# Nanobody replacements against a flatworm complex I subunit region

The target, a region of an electron transport chain complex I subunit from Platyhelminthes: MQAFKKILKALYNRILKVVALMPEEAAYRKHTTAVVQSRLQAVSTIQDINKLEEAIDCGQIEEVIVQAQREYDLARSMLKYKPWEPLIEVAPPKQWKWPI

The starting nanobody: DVQLVESGGGLVQPGGSLRLSCAASGRTSSDYATGWFRQAPGKEREFVVAILDDIPMYDAVSLEGRFTISRDNAKNTVYLQINSLRPEDTAVYYCASDLEDGGDFVDDEKVYAYWGQGTLVTVSS

Computed backbone of the complex, before any changes:
Amino acid sequence: MQAFKKILKALYNRILKVVALMPEEAAYRKHTTAVVQSRLQAVSTIQDINKLEEAIDCGQIEEVIVQAQREYDLARSMLKYKPWEPLIEVAPPKQWKWPI
Amino acid sequence: DVQLVESGGGLVQPGGSLRLSCAASGRTSSDYATGWFRQAPGKEREFVVAILDDIPMYDAVSLEGRFTISRDNAKNTVYLQINSLRPEDTAVYYCASDLEDGGDFVDDEKVYAYWGQGTLVTVSS
């Protein structure tokens, strides 16, 4: 528990760096940046762990760290997969596909 | 004072694997962060991966799962497994330890207190 501030700050900063590589208009980038910046401020200013857990409102600090790690993994996956880019729709002839 | 010794570098063929070790001796901080950086010939040193406690902090995109970091707390050693080695992985690999207070960016080499001397990885056929 003594290192929770450094762990959370490191994870949140990594998330911010990953989402900053996404287009500025991507909804995920905008939402994630806002949430992570708010939580970074809370981690930086709140010393009492119980009050910090209340301010983040996502369970115990250990659960918050796991959630941050999962969010970091998701952000990296989204950067690789790039779901914000339009699909290039090249339909082969006679392809069966669901109505567009 | 902390001393870091990297080992495990060497000459390897493309597609091969290496496991680098970063053994720490002396007194370490309780938050126990370790980062790996590399410097290819004629290039600036670049961040590879870090581990903070037991949580890996990979580079965002460029290493795509070929690098795996782990820690053995009993041996006070951090490992970097490098798979599917490519010629562009040729570099001197450095480990760095112990983020300073206020060092929130694990990929910023200036925030690490201790550094090893490096281990050379050469990838050639």
């Amino acid at each position: 528990m003594q290192a929770f501030k450094k762990i959370l700050k490191a994870l949140y900063n990594r998330i911010l760096k990953v989402v900053a590589l996404m287009p500025e208009e991507a909804a995920y980038r905008k939402h994630t940046t806002a949430v992570v910046q708010s939580r970074l401020q809370a981690v930086s200013t709140i010393q009492d762990i119980n009050k910090l857990e209340e301010a983040i409102d996502c369970g115990q600090i250990e659960e918050v760290i796991v959630q941050a790690q999962r969010e970091y993994d998701l952000a990296r996956s989204m950067l690789k997969y790039k779901p914000w880019e339009p699909l290039i729709e090249v339909a082969p002839p006679k392809q069966w596909k669901w109505p567009i | 004072d902390v001393q870091l010794v990297e080992s495990g570098g060497g000459l390897v063929q493309p597609g091969g694997s290496l496991r680098l070790s970063c053994a720490a001796s002396g007194r370490t901080s309780s938050d126990y962060a370790t980062g790996w950086f590399r410097q290819a010939p004629g290039k600036e040193r670049e961040f590879v991966v870090a581990i903070l406690d037991d949580i890996p902090m990979y580079d965002a995109v460029s290493l795509e799962g070929r690098f795996t970091i782990s820690r053995d707390n009993a041996k006070n050693t951090v490992y970097l497994q490098i798979n599917s080695l490519r010629p562009e992985d040729t570099a001197v690999y450095y480990c760095a330890s112990d983020l300073e207070d206020g060092g929130d960016f694990v990929d910023d080499e200036k925030v690490y207190a201790y550094w090893g001397q490096g281990t050379l990885v050469t990838v050639s056929s």

The site is mostly helical and rich in basic side chains. One stretch of the target presents K6, K9, N13, R14 and K17 among the nonpolar I7, A10, L11 and V18, while another presents Q69, Y72, R76 and L79. The nanobody meets them mainly with CDR2 and CDR3.

Every structure and every effect on binding here is computed, not measured. Numbering runs sequentially along each chain, without an antibody scheme. Residues belong to the nanobody unless identified as the target's.

## Trial 1: D31→N + D59→E + F105→L + D107→N

Q: What is the predicted verdict on D31→N + D59→E + F105→L + D107→N: a help, a hindrance, or neither?

A: A large hindrance, with no reliable pose. D31 in CDR1 forms a salt bridge with target K6, and D107 in CDR3 with target R14 and K17. Neutral asparagines cannot keep those charge pairs, a plausible cause, though the other two replacements may contribute.

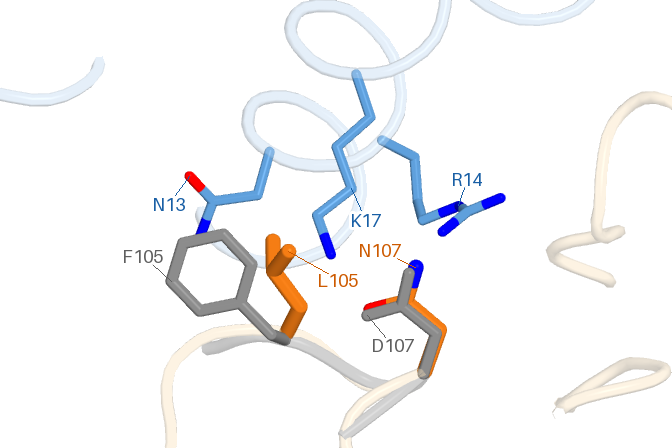
F105→L and D107→N laid onto the earlier pose, with old side chains gray, new ones orange and target N13, R14 and K17 blue. These views use one predicted model apiece and draw its polar contacts as dashes; the discussion ignores those that don't recur across predictions.

## Trial 2: L52→D + Y58→G + D104→I + D107→L

Q: Is predicted binding enhanced by L52→D + Y58→G + D104→I + D107→L?

A: No, greatly diminished, and the placement is uncertain. In CDR2, L52 lies against target K6 and I7, and Y58 against target R76. The variant makes one polar and strips the other, while removing two CDR3 acids facing basic residues. Blame cannot be divided.

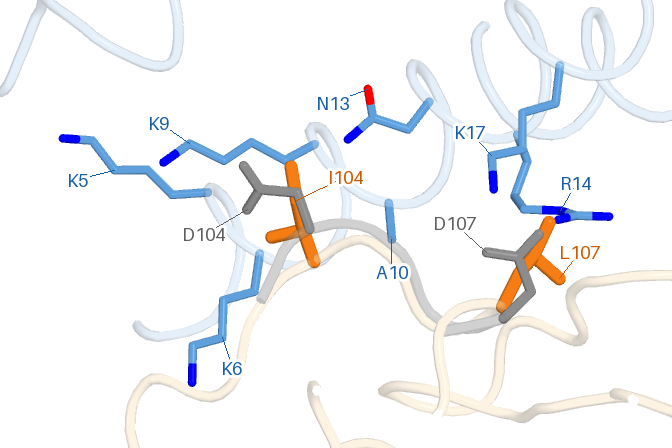
D104→I and D107→L laid onto the earlier pose, near target K9, N13, R14 and K17.

## Trial 3: D104→T

Q: Would ordering D104→T be expected to give me a better binder?

A: No, a much worse one, lacking a dependable pose. D104 rests on target K9 and makes a backbone hydrogen bond with target N13. In this version of CDR3, the negative charge may help hold the loop near the basic helix.

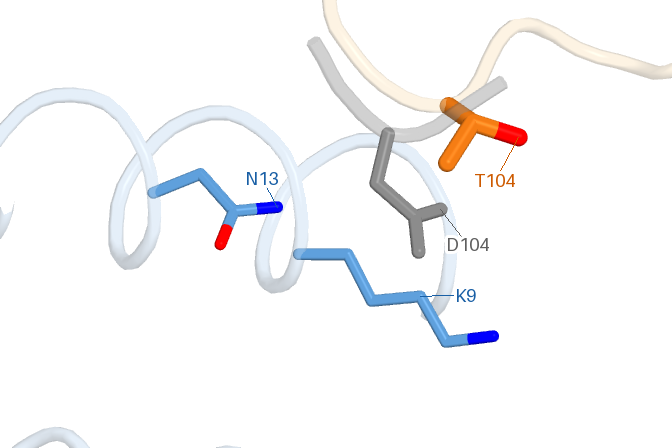
D104→T laid onto the earlier pose, beside target K9 and N13.

## Trial 4: D31→E + I55→L + Y58→G + F105→I

Q: Is D31→E + I55→L + Y58→G + F105→I predicted to improve on the best design so far?

A: No, it is a long step backward, with no settled pose. I55 in CDR2 nestles against target I7, L11 and Q69, and F105 against target N13. Deleting the Y58 ring is the most drastic change, but is not isolated here.

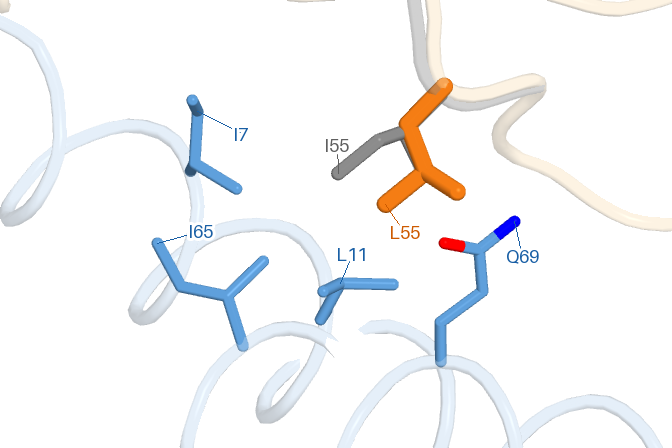
I55→L laid onto the earlier pose, among target I7, L11, I65 and Q69.

## Trial 5: S30→P + I55→V + Y58→L + F105→P

Q: Should S30→P + I55→V + Y58→L + F105→P help or hinder in the prediction?

A: It hinders, leaving the pose in doubt. S30 has no steady target contact, but valine shortens the packing side chain at 55 and leucine removes the ring at 58. Two new prolines could also distort CDR1 and CDR3.

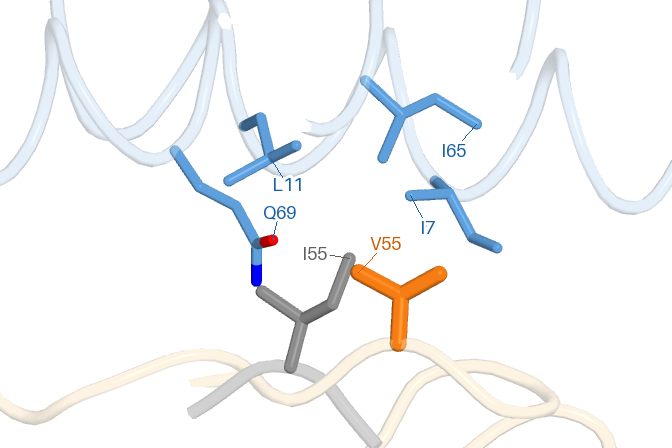
I55→V with target I7, L11, I65 and Q69.

## Trial 6: D101→G

Q: Does D101→G enhance modelled binding?

A: No, it diminishes it, and no trustworthy pose emerges. D101 in CDR3 makes no lasting contact with the target, so contacts do not explain this. Added flexibility or lost negative charge might.

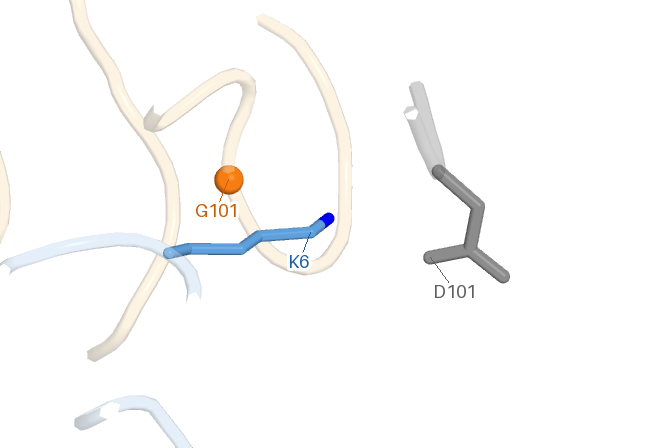
D101→G laid onto the earlier pose, with target K6.

## Trial 7: A33→I + M57→V + Y58→K + G103→V

Q: Would A33→I + M57→V + Y58→K + G103→V give me a better predicted binder?

A: No, a far worse one, of uncertain placement. M57 in CDR2 spans target A10, L11 and R14, which shorter valine may not manage. K58 would bring positive charge toward target arginines. Positions 33 and 103 gain bulk where neither had a steady contact.

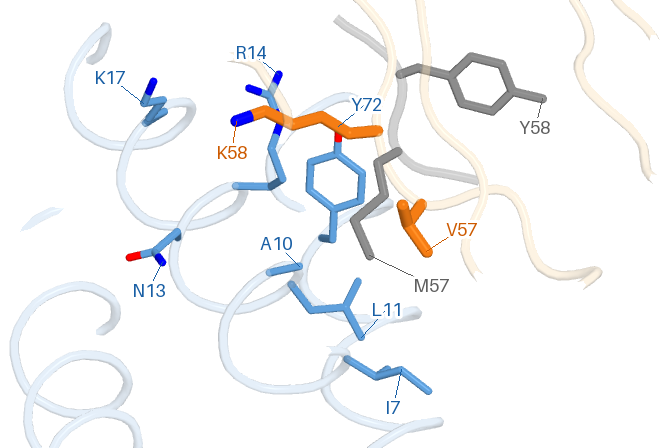
M57→V and Y58→K laid onto the earlier pose, near target A10, L11, R14 and Y72.

## Trial 8: Y58→N

Q: Is Y58→N a predicted improvement on the best design so far?

A: No, a large step backward, without a credible pose. Y58 makes backbone hydrogen bonds with target R14 and Y72 and leans on target R76. This single replacement suggests that its side chain matters, probably because a tyrosine ring suits the flat face of an arginine.

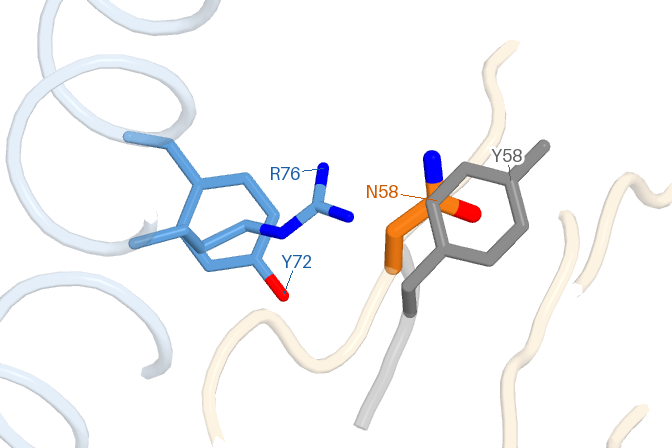
Y58→N beside target Y72 and R76.

## Trial 9: L52→F + Y58→I + D59→E + V106→N

Q: What is the computed verdict on L52→F + Y58→I + D59→E + V106→N?

A: A large hindrance, with the pose unresolved. Losing Y58 could suffice, given trial 8. Phenylalanine may also crowd target K6 and I7, whereas D59 and V106 only graze the target to begin with.

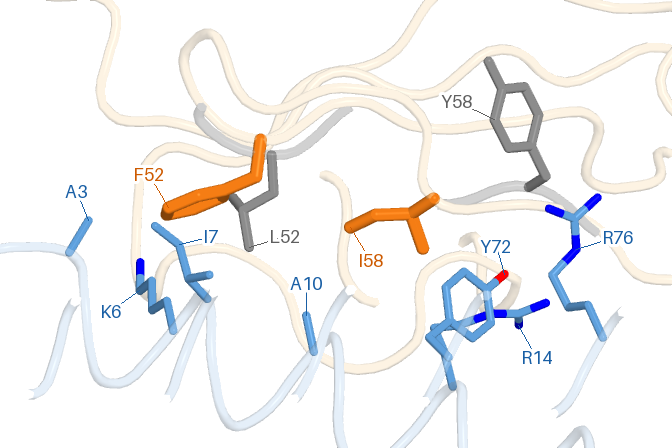
Y58→I and L52→F laid onto the earlier pose, with target K6, I7, Y72 and R76.

## Trial 10: D107→Y

Q: Is predicted binding enhanced by D107→Y?

A: No, sharply diminished, with no reliable placement. Tyrosine cannot replace the salt bridges to target R14 and K17. Asparagine and leucine here also appear in losing variants, so the charge is probably what counts.

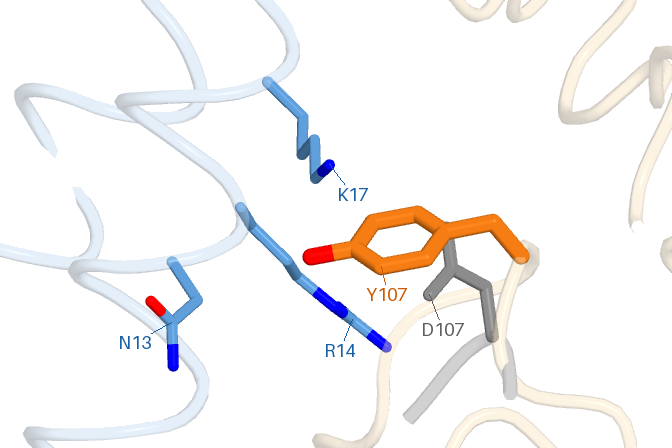
D107→Y facing target N13, R14 and K17.

## Trial 11: P56→R + L99→R + D104→T + F105→D

Q: Would ordering P56→R + L99→R + D104→T + F105→D be expected to give me a better binder?

A: Yes, a better one, and it becomes the best design so far. T104 packs against target K6, K9 and A10, where D104 packed only on K9, and hydrogen-bonds to target N13. D105 lightly touches target N13 and K17. R56 brushes target Y72 as proline did, and R99 loses leucine's faint contact with target K6. Elsewhere, D98 gains a salt bridge to target K6 and D53 meets target I7.

D104→T alone fares badly, so context matters. Perhaps D105 restores the charge lost next door, but no replacement can claim the credit.

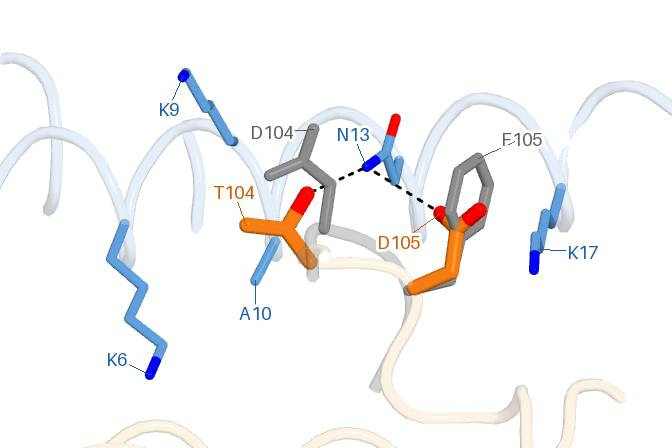
D104→T and F105→D along target K6, K9, A10, N13 and K17.

## Trial 12: D98→N

Q: Is D98→N predicted to improve on the best design so far?

A: No, it is a major step backward. The CDR3 salt bridge to target K6 disappears, and N98 holds no steady contact. Asparagine nearly matches aspartate in shape, which points to charge as the cause.

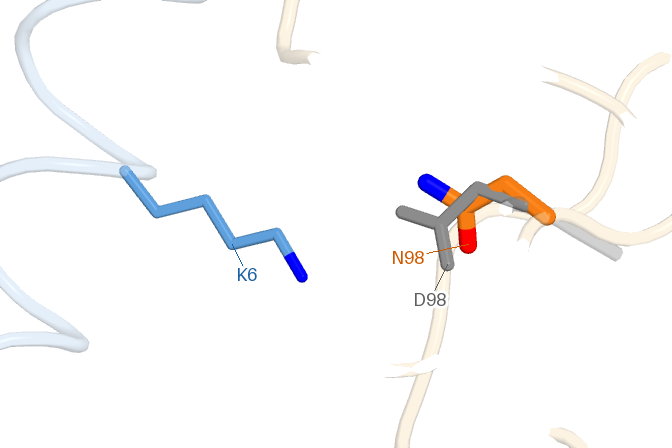
D98→N beside target K6.

## Trial 13: D98→I

Q: In the prediction, is D98→I a help, a hindrance, or neither?

A: A hindrance. The salt bridge goes again, I98 finds no lasting partner, and L52 stops packing on target K6. E100 gains a backbone hydrogen bond to that lysine, which may explain why the loss is smaller than with asparagine.

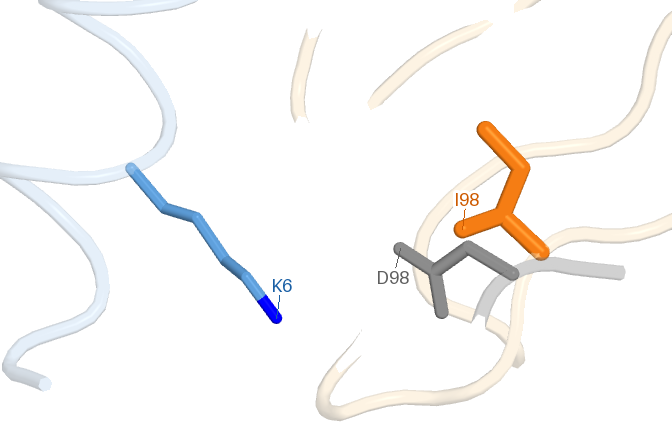
D98→I beside target K6.

## Trial 14: A33→T

Q: Does A33→T enhance computed binding?

A: Yes, and it is carried forward. In CDR1, A33 has no steady target contact, while T33 just reaches target K6. Threonine may fill a little space around the lysine, but so light a touch does not fully explain the gain.

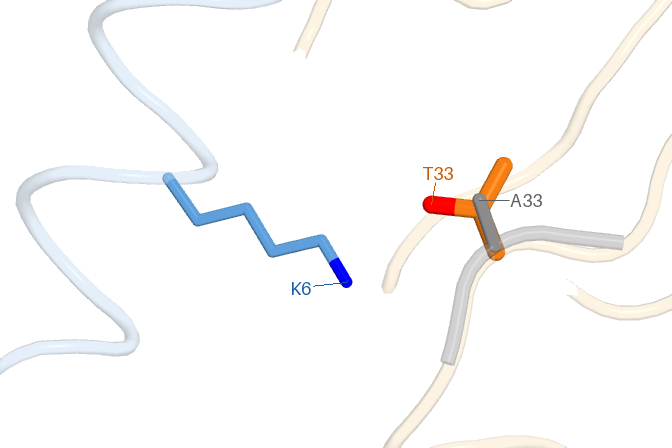
A33→T near target K6.

## Trial 15: Y58→W

Q: Would Y58→W give me a better predicted binder?

A: No, a much worse one. The pose shifts, and W58 lies against target A10, L11, R14 and Y72, without tyrosine's hydrogen bonds or its packing on target R76. I55 loses target L11 and Q69, and M57 loses target A10. In exchange, R56 meets target I7, and D59 gains a backbone hydrogen bond to target R14 and a salt bridge to target R76. These evidently do not compensate. The position seems to need tyrosine's particular fit, beyond just an aromatic ring.

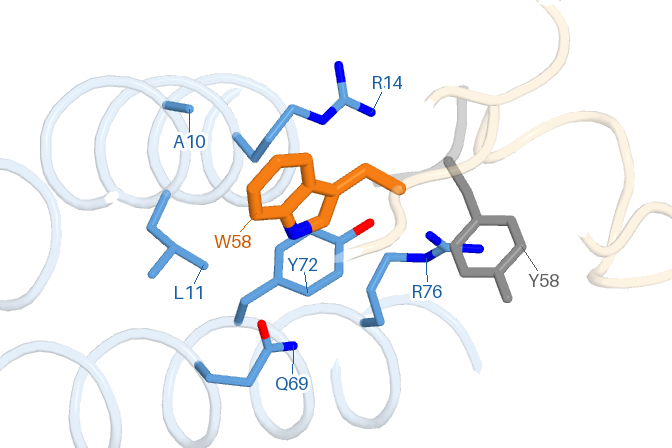
Y58→W among target A10, L11, R14, Y72 and R76.

## Trial 16: D54→N + T104→L + V106→I + D107→L

Q: Is D54→N + T104→L + V106→I + D107→L a predicted improvement on the best design so far?

A: No, a large step backward, with no dependable pose. Leucines can supply neither the T104 hydroxyl near target N13 nor the D107 salt bridges. D54 and V106 make little or no contact, so the leucines are the likelier causes.

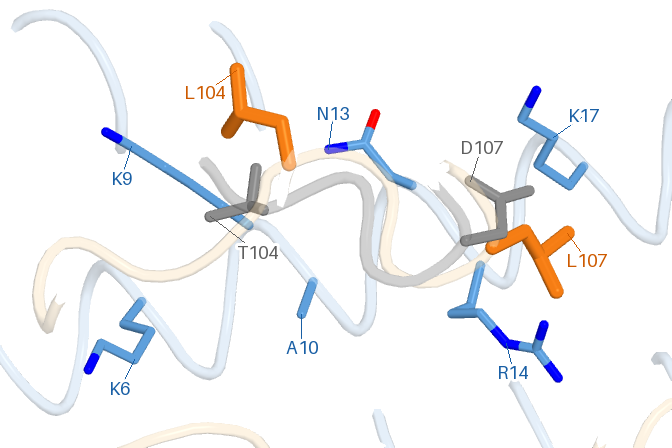
T104→L and D107→L along target K6, K9, N13, R14 and K17.

## Trial 17: R56→P

Q: What is the predicted verdict on R56→P?

A: A help, and this return to the starting residue is kept. Either side chain only skims target Y72, but neighboring M57 regains its packing on target L11. Proline may stiffen CDR2 usefully, and it removes a positive charge near a basic surface. R56 was probably a passenger in trial 11.

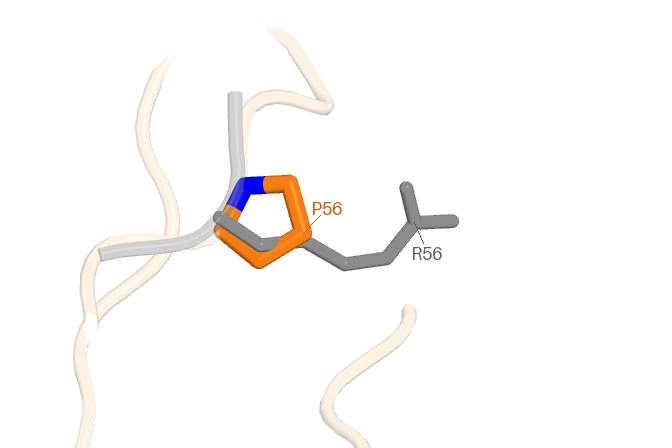
R56→P, with no target residue close enough to be drawn.

## Trial 18: Y32→V + I55→P + D59→N + D105→L

Q: Is modelled binding enhanced by Y32→V + I55→P + D59→N + D105→L?

A: No, heavily diminished, and the pose is uncertain. D105 by now hydrogen-bonds to target N13, which leucine's side chain cannot do. Proline could disrupt I55's packing on target L11 and Q69. Y32 and D59 make only glancing contacts, and no cause is isolated.

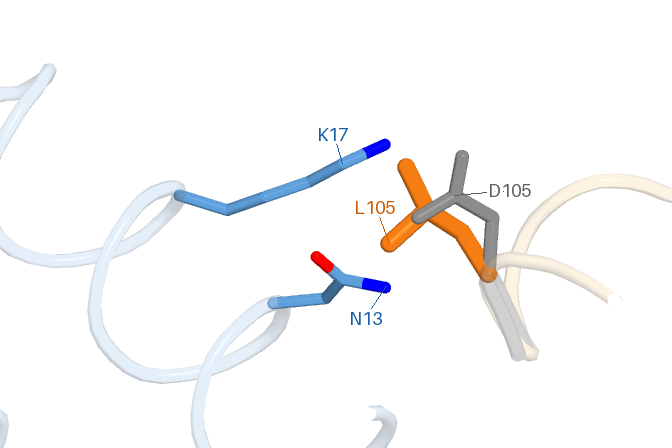
D105→L laid onto the earlier pose, beside target N13 and K17.

## Trial 19: D98→A

Q: Would ordering D98→A be expected to give me a better binder?

A: No, a far worse one. Alanine loses the salt bridge to target K6 and makes no steady contact. Amide, branched and small side chains all fall short here, supporting a need for the acid.

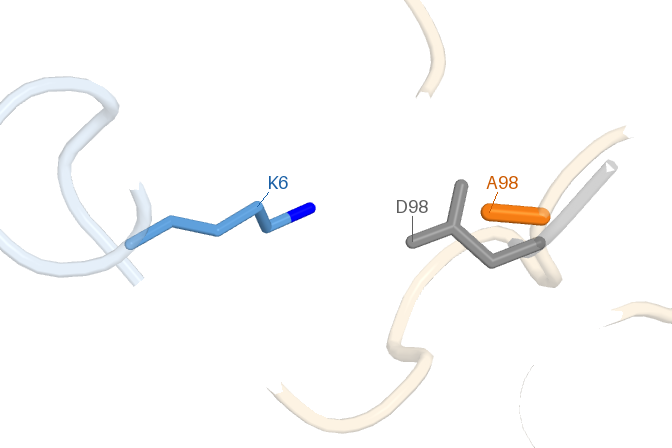
D98→A beside target K6.

## The overall best design

The design from trial 17 carries A33→T + L99→R + D104→T + F105→D. It is predicted to bind far better than the start, with a confidently modelled interface.

Its sequence: DVQLVESGGGLVQPGGSLRLSCAASGRTSSDYTTGWFRQAPGKEREFVVAILDDIPMYDAVSLEGRFTISRDNAKNTVYLQINSLRPEDTAVYYCASDREDGGTDVDDEKVYAYWGQGTLVTVSS

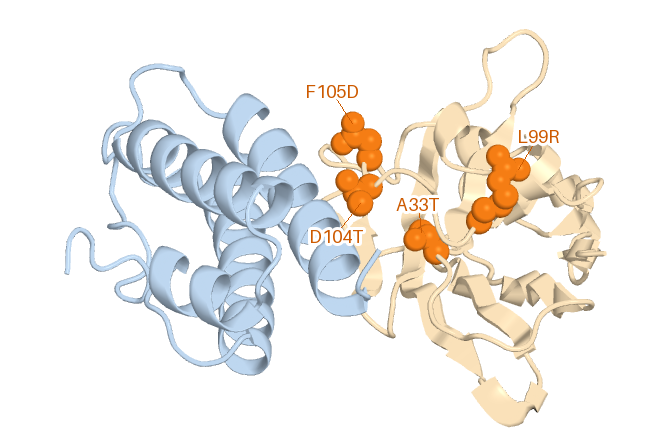
The final complex, with the target pale blue, the nanobody pale orange and side chains that differ from the start as orange spheres.

## What this target wants

The predictions favor CDR3 acids aimed at the basic helix: D98 for target K6, and D107 for target R14 and K17. Between them, the small polar T104 and acidic D105 hydrogen-bond to target N13, though they are supported only as part of a set that includes R99. In CDR1, threonine is preferred to alanine at 33.

In CDR2, they favor tyrosine at 58, facing target R14, Y72 and R76, and proline over arginine at 56. Nonpolar L52, I55 and M57 cover target I7, A10 and L11, although none is tested alone. Framework A60, S62 and L63 extend the contact toward target V18, R76, L79 and K80.

The predictions argue against neutralizing 98 or 107, making 58 smaller or larger, introducing T104 alone, or assuming that a residue without contacts, such as D101, is free to change.